Substitutions in a nanobody against a Variovorax DUF1579 family protein

The target is a DUF1579 family protein from Variovorax: MRTLAVAGLLSFLQFGAQAQPVLVGQWKSDAVRTIQFNKERARLDDKKLEFLSQLMGKMTVTFTEDLVAYDMPDGNMRFGGGQTHWFQGFKETHPYSQIGHTRNTVAVRSTTPVSGNDSITVYNFEDANTMWVYLGGADNGFPEEHLREYFIRMR

The starting nanobody, numbered sequentially like the target, is: QVQLQESGGGLVQAGGSLRVSCAASGRKVSEIEVAWFRQAPGKEREFLAAMLRKKFRIYGDSVRGRFTISRDYAKNSVDLQLDGLRPEDTAVYYCAAGTTLDVFLFELGYNYWGQGTQVTVSS

Modelled complex:
């Protein structure tokens, strides 16, 4: 009993007792993994996948200790029968607060570009360099769409 | 159940500007996806611009750089600023609303339509 407690404390101290994913850094949207997941698991039809694929892989999200910055470039898009459209990008920086975590998630409260309002975003980490956020269901309330956007750490 | 009412159309000289407004009732503009279209006599309806999810703006190539879509939360409207107008911009301008993902199809996602406002550009 006492030996296990001592070993547990040492392992805890050496392994980082407050182990949580590191959110601070620069993250880039990952089109390949995002499309693969949403095609295979989210059950989006081909037209919605084509639309989504044109937005994925472009945004950069940068976390500091207290700010989150979003950088989404302009781009051309094709949908609705192949007609070309133009997507206007955005750049925004907002304060954020971490409101909770697990060993592989971090919950953040901040204004987001999508909502324009104070929102809670849960960042789900598959490893130190790969995270995803839930995109689906927020506006339509249907979890069966199960949309994700994956992000890869750049630094 | 949302109702849409366009306003702000009129007669303008080529090179001029107009602002058309799509007032929504029954729902807040923060809860719906709104797009603008136009249709000239004898032509098919043309997509102009959309606000998707709060911040995403999409434009048709023919109006890119000349038209600007925006939300006015105080008036509960989605507005389209029409700059650099040309005679070929003459049309009835319609706004339409739908759910977020369905608007990606443009035809099936826009279930609510306004009555239209006439824009006439003289040479």
């Amino acid at each position: 009993m006492r030996t296990l407690a001592v070993a547990g404390l040492l392992s805890f101290l050496q392994f980082g007792a407050q182990a949580q994913p590191v959110l601070v850094g620069q993250w880039k949207s990952d089109a390949v993994r995002t499309i693969q997941f949403n095609k295979e698991r989210a059950r989006l039809d081909d037209k919605k996948l084509e639309f989504l694929s044109q937005l994925m892989g472009k945004m950069t999200v940068t976390f500091t200790e207290d700010l989150v910055a979003y950088d989404m470039p302009d781009g051309n898009m094709r949908f609705g029968g192949g007609q070309t459209h133009w997507f206007q990008g955005f750049k925004e920086t907002h304060p954020y607060s971490q409101i909770g975590h697990t060993r592989n998630t971090v919950a953040v409260r901040s204004t987001t570009p999508v909502s324009g309002n104070d929102s809670i975003t849960v960042y789900n980490f598959e490893d130190a360099n790969t995270m995803w956020v839930y995109l689906g269901g927020a506006d339509n309330g249907f979890p069966e769409e199960h949309l994700r956007e994956y992000f890869i750490r750049m630094r | 159940q949302v109702q849409l009412q366009e306003s702000g159309g009129g007669l303008v000289q080529a090179g001029g500007s107009l602002r058309v407004s799509c007032a929504a009732s029954g729902r807040k503009v923060s809860e719906i996806e709104v797009a603008w279209f136009r249709q000239a006599p004898g032509k098919e309806r043309e997509f102009l611009a959309a606000m998707l999810r709060k911040k995403f703006r999409i434009y048709g190539d023919s109006v890119r750089g000349r038209f600007t879509i925006s939300r006015d939360y105080a008036k509960n409207s989605v507005d389209l600023q029409l700059d650099g107008l040309r005679p070929e911009d003459t049309a009835v301008y319609y706004c339409a609303a739908g759910t977020t993902l369905d608007v990606f199809l443009f035809e099936l996602g826009y279930n609510y339509w306004g009555q239209g406002t006439q824009v006439t550009v003289s040479s």

Every structure and binding outcome here comes from prediction, and none has been measured.

What does K55P+L108E do to the starting design? Predicted binding is improved, and this mutant becomes the reference, the design on which further substitutions are made. In CDR2, position 55 gives up a salt bridge with target E92 and instead rests against target F90 and E92. In CDR3, L108 has no steady contact, whereas glutamate pairs with target K47. Either change could account for the gain.

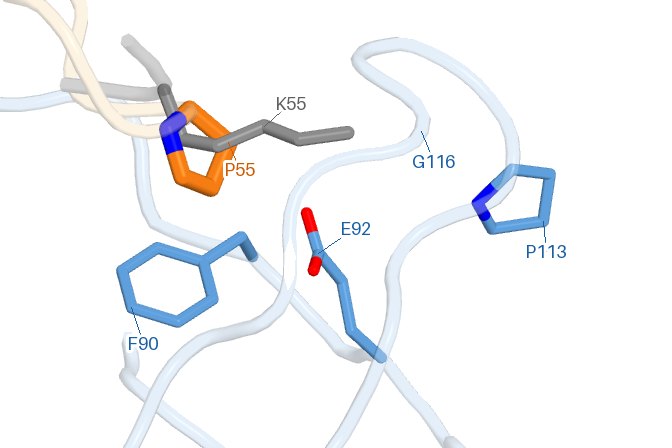
K55P, with the old side chain gray, the new one orange, and target F90, E92 and P113 blue. Only one of the repeated predictions is pictured each time, with dashes for its possible hydrogen bonds; the discussion ignores those that don't recur across predictions.

How does R57T+F104T fare? Predicted binding is essentially unchanged, so the reference stays. T57 keeps the hydrogen bond to target Q88, which runs between backbones and needs no particular side chain. F104 lies against target K48, F51 and F142, while threonine only grazes the target, a loss with no evident net cost.

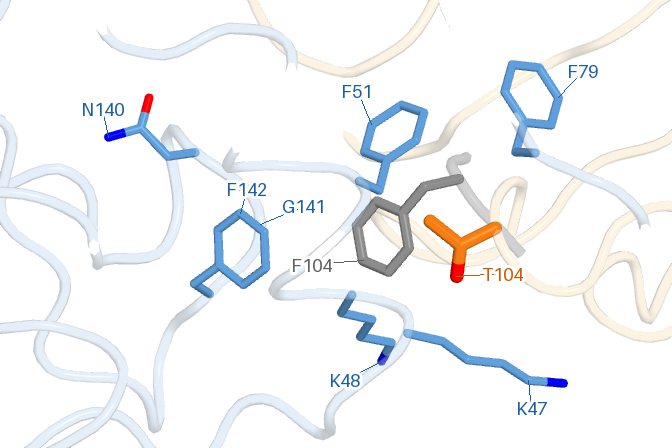
F104T beside target K47, K48, F51, F79 and F142.

What follows from F56A+G109D? Predicted affinity is higher, and both substitutions are kept. Alanine still reaches target F87 and F90, and D109 adds a salt bridge with target K48. The binder also shifts, bringing its F104 against target L44 and L147, so the benefit may come from charge pairing, a better seating, or both.

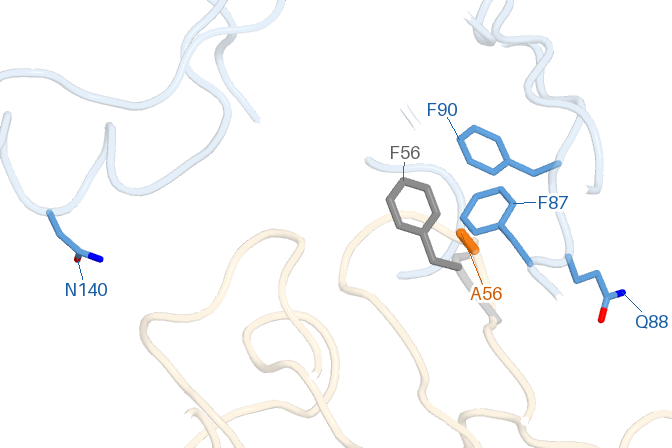
F56A beside target F87, Q88 and F90.

How does P55E+I58Q compare? It is far inferior by the score and is dropped. In the reference, P55 touches target F90, E92 and V114, and I58 sits among target F51, F79, H85 and F87. The mutant cannot be placed reliably, so any explanation is tentative: glutamate may repel target E92, and polar glutamine may suit the aromatic cluster poorly.

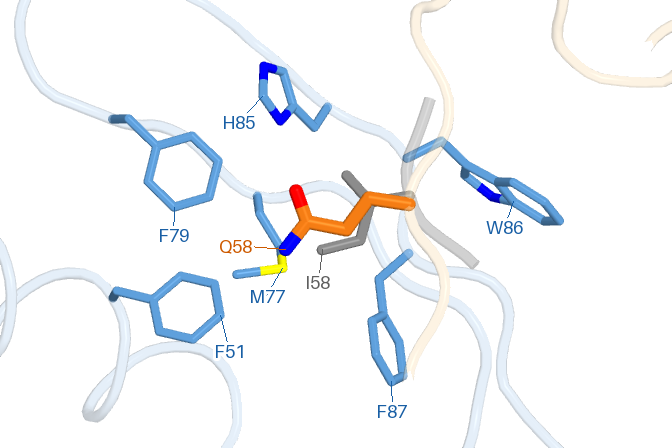
I58Q among target F51, F79, H85 and F87.

What about F106Y+D109K? Predicted affinity is about level, and the reference stands. F106 contacts target K47, K48, F51 and F79; tyrosine retains K47 and hydrogen-bonds to target D45. K109 loses the salt bridge to target K48. New hydrogen bonds from binder R53, Y59 and R64 in a shifted pose may offset these losses.

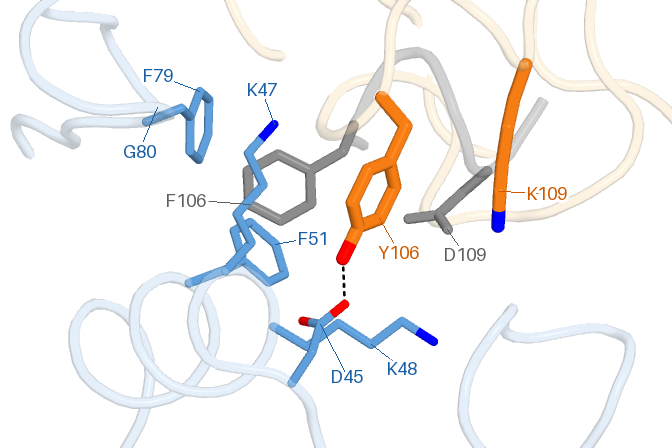
F106Y+D109K near target D45, K47, K48, F51 and F79.

What is the effect of D102F+L105V? The pair is predicted to improve binding and joins the reference. D102 touches target G136, whereas phenylalanine reaches a hydrophobic patch of target F51, L52, L55 and L135, a natural setting for a nonpolar ring. V105 keeps leucine's contact with target F51 and adds F79. Neither substitution can claim the credit alone.

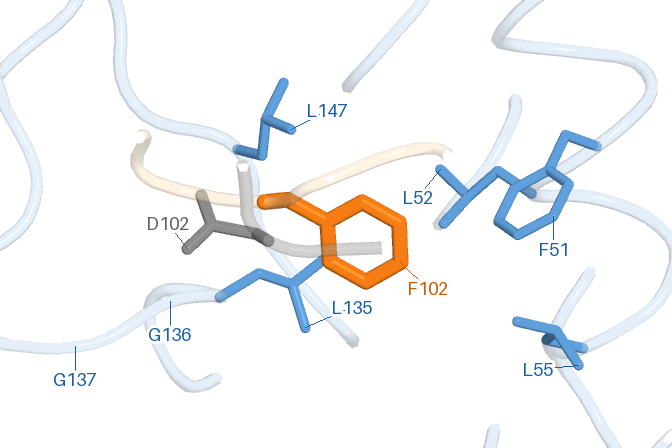
D102F beside target F51, L52, L55 and L135.

Where does T100G+F104G land? Predicted binding is reduced, and the mutant is set aside. T100 has no steady contact to lose, but removing the F104 ring gives up target L44, K48 and L147 and leaves only a faint touch on F51. Two glycines may also loosen CDR3. Since threonine is tolerated at 104 in an earlier mutant, the missing ring may be only part of the explanation.

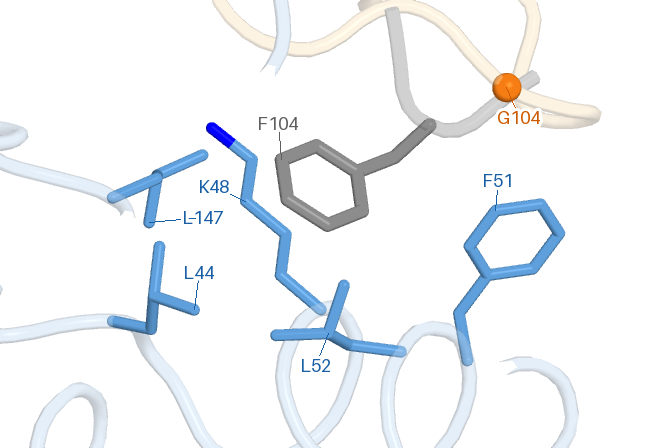
F104G with target L44, K48, F51 and L147.

What happens with R53D+F102D? Predicted binding hardly changes, and neither substitution is kept. Position 53 has no steady partner in either form. D102 merely brushes target L135, abandoning the hydrophobic patch, while binder V103 gains contact with L135. That may compensate, or the ring at 102 may matter less than its contacts suggest.

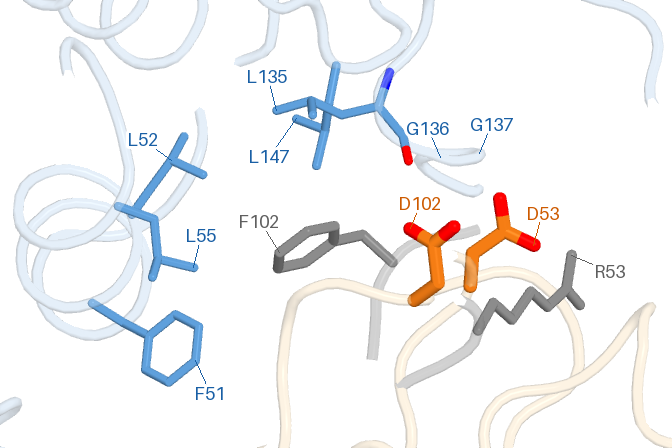
R53D+F102D, shown with target F51, L52, L55 and L135.

How does R27M+F106L turn out? Predicted affinity is lower, so the reference holds. Position 27, in CDR1, makes no lasting contact before or after. L106 keeps target K47 but loses K48, F51 and F79, and binder F104 slips off target L44 and L147. Poorer CDR3 packing is a plausible cause.

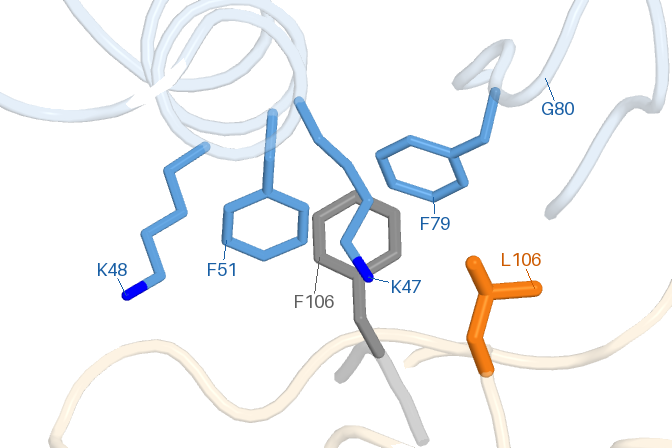
F106L beside target K47, K48, F51 and F79.

And R27S+V105Y? This mutant is inferior by the score and is not retained. S27 likewise finds no steady partner. Y105 meets target F51 and F79 just as valine does, but neighboring binder F106 loses target K48 and F51, suggesting that the larger side chain crowds the loop.

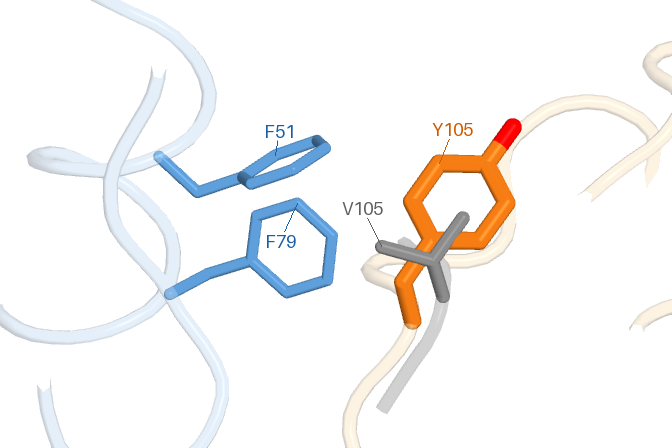
V105Y beside target F51 and F79.

What comes of V105L+D109G, which restores two starting residues? Predicted binding is sharply reduced, and V105 and D109 stay. Leucine still touches target F51 and F79, but glycine cannot pair with target K48. Binder F102 also loses target L135, and binder F104 loses target L44 and K48. Because the mutant containing D109K loses the same salt bridge at no clear cost, altered loop shape or flexibility may contribute here.

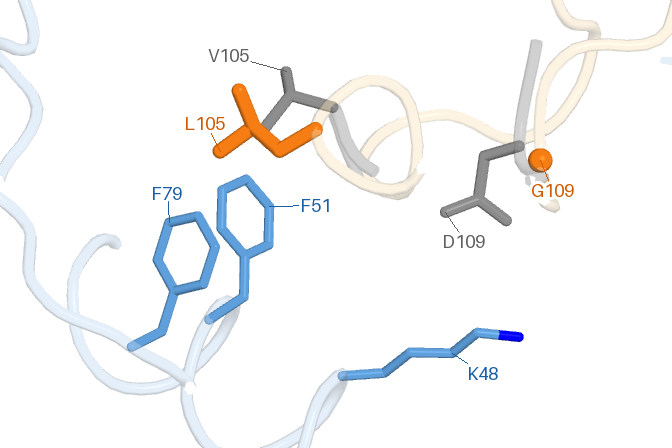
V105L+D109G with target K48, F51 and F79.

How does L101W+F106G perform? Predicted affinity is much the same, leaving the reference in place. G106 has none of phenylalanine's contacts, while position 101 goes from touching target L135 and G136 to covering F51, L52, L135 and L147. The pose shifts, and binder I58 trades its usual partners for target F79. Tryptophan's broad surface may make up for packing lost elsewhere.

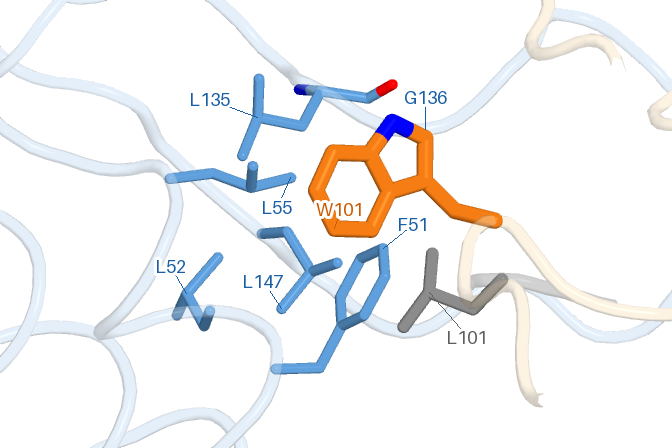
L101W near target F51, L52, L135 and L147, with the old binder laid onto the new pose.

What does R57W+L101Y bring? It is predicted to impair binding and is discarded. W57 keeps the backbone bond to target Q88 and adds V114; Y101 keeps target L135 and G136 and adds G137. These contacts do not explain the decline.

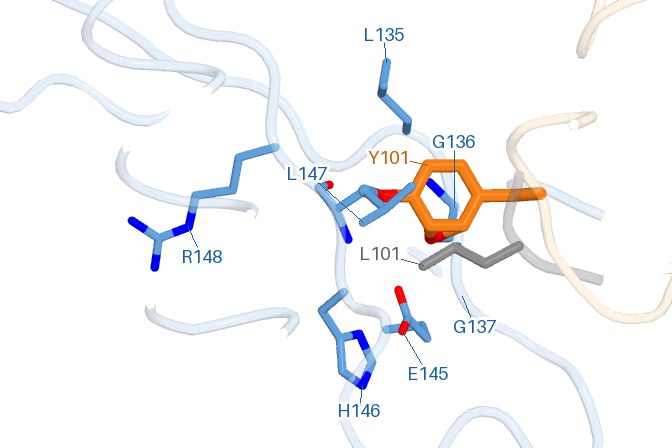
L101Y beside target L135, G136 and G137.

Where does R53Q+I58F stand? Its predicted affinity is lower, so it is not carried forward. Q53, like arginine, has no steady contact. F58 retains target F51 and F87 but exchanges H85 for L55 and M77, while binder F104 and F106 lose some packing. The ring may be too bulky where CDR2 and CDR3 share target F51.

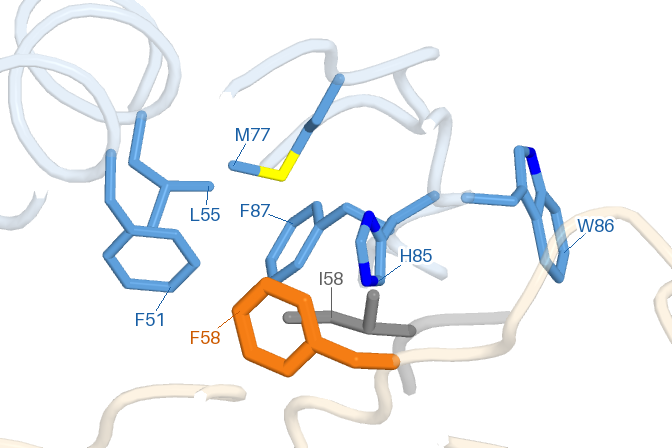
I58F among target F51, L55, M77, H85 and F87.

What results from G98D+T100R? The mutant is superior by the score and becomes the reference. Neither original residue holds a steady contact, nor does D98, but R100 forms a salt bridge with target D139. That pairing is the visible candidate for the gain, although D98 could influence the shape of CDR3.

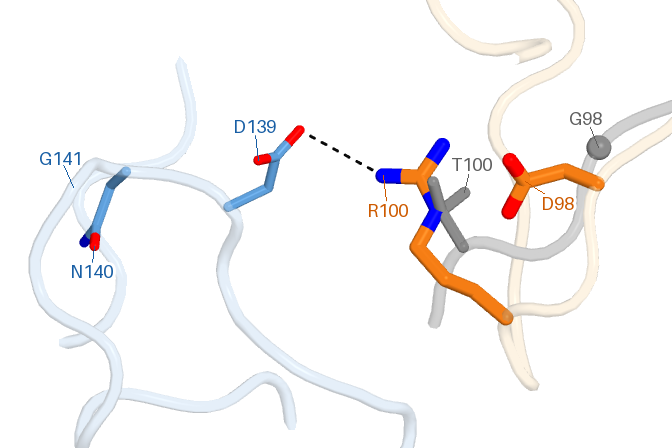
G98D+T100R near target D139, N140 and G141.

How does R53L+A56I do? Predicted affinity is far lower, and the reference is kept. Position 53 still has no steady partner. A56 nestles against target F87 and F90, whereas isoleucine only skims F90. The pose shifts, separating binder K54 from target F90 and binder P55 from target E92. Since the larger phenylalanine also reaches both target rings, isoleucine's branching near the backbone may be more troublesome than its size.

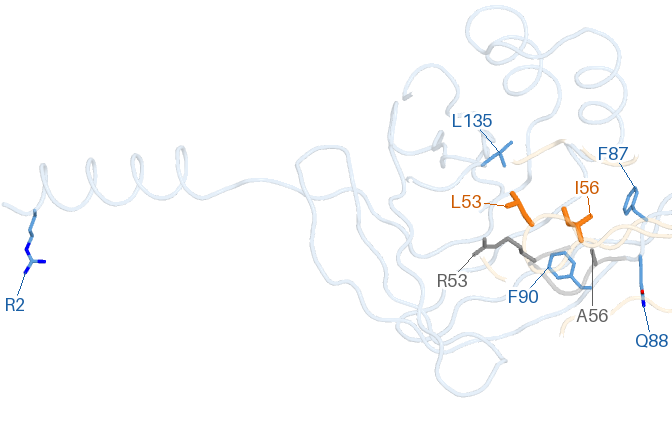
R53L+A56I, shown with target F87, Q88 and F90.

The best design overall carries K55P+F56A+G98D+T100R+D102F+L105V+L108E+G109D, and its predicted binding is greatly improved over the start, with a confidently modelled interface: QVQLQESGGGLVQAGGSLRVSCAASGRKVSEIEVAWFRQAPGKEREFLAAMLRKPARIYGDSVRGRFTISRDYAKNSVDLQLDGLRPEDTAVYYCAADTRLFVFVFEEDYNYWGQGTQVTVSS

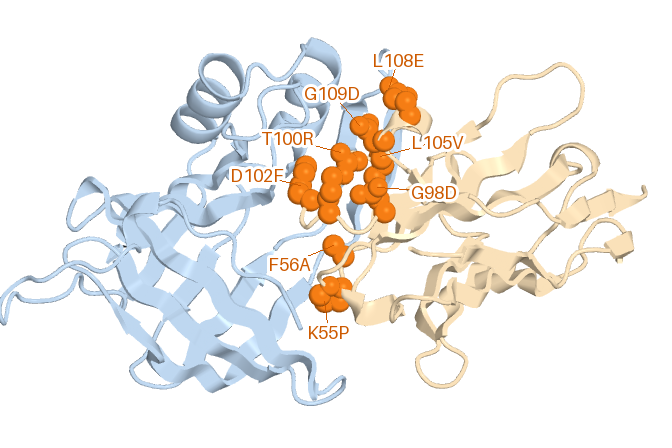
The whole final complex, with the target pale blue, the binder pale orange, and side chains that differ from the start as orange spheres.

The predictions favor a binder that combines backbone pairing, hydrophobic packing and complementary charges. Binder R57, Y59 and D61 form backbone hydrogen bonds with Q88, W86 and T84 of a target strand. Beside them, compact P55 and A56 lie against target F90, and I58 fits among target F51, M77, H85 and F87.

In CDR3, the favored arrangement surrounds target F51 and neighboring nonpolar residues with F102, F104, a small V105 and F106. Each of those rings can be replaced in some pairing without a clear penalty, so overall coverage seems to matter more than any one of them. Around this core, acidic binder residues at 108 and 109 meet target K47 and K48, and a basic residue at 100 meets target D139.

The predictions disfavor mutants with glutamate at 55, isoleucine at 56, glutamine or phenylalanine at 58, residues larger than valine at 105, leucine at 106, glycine at 100, 104 or 109, or the aromatic pair R57W+L101Y. Because every substitution is tested with a partner, these single-position preferences remain inferences, but they point toward side chains that fit without disturbing their neighbors' packing.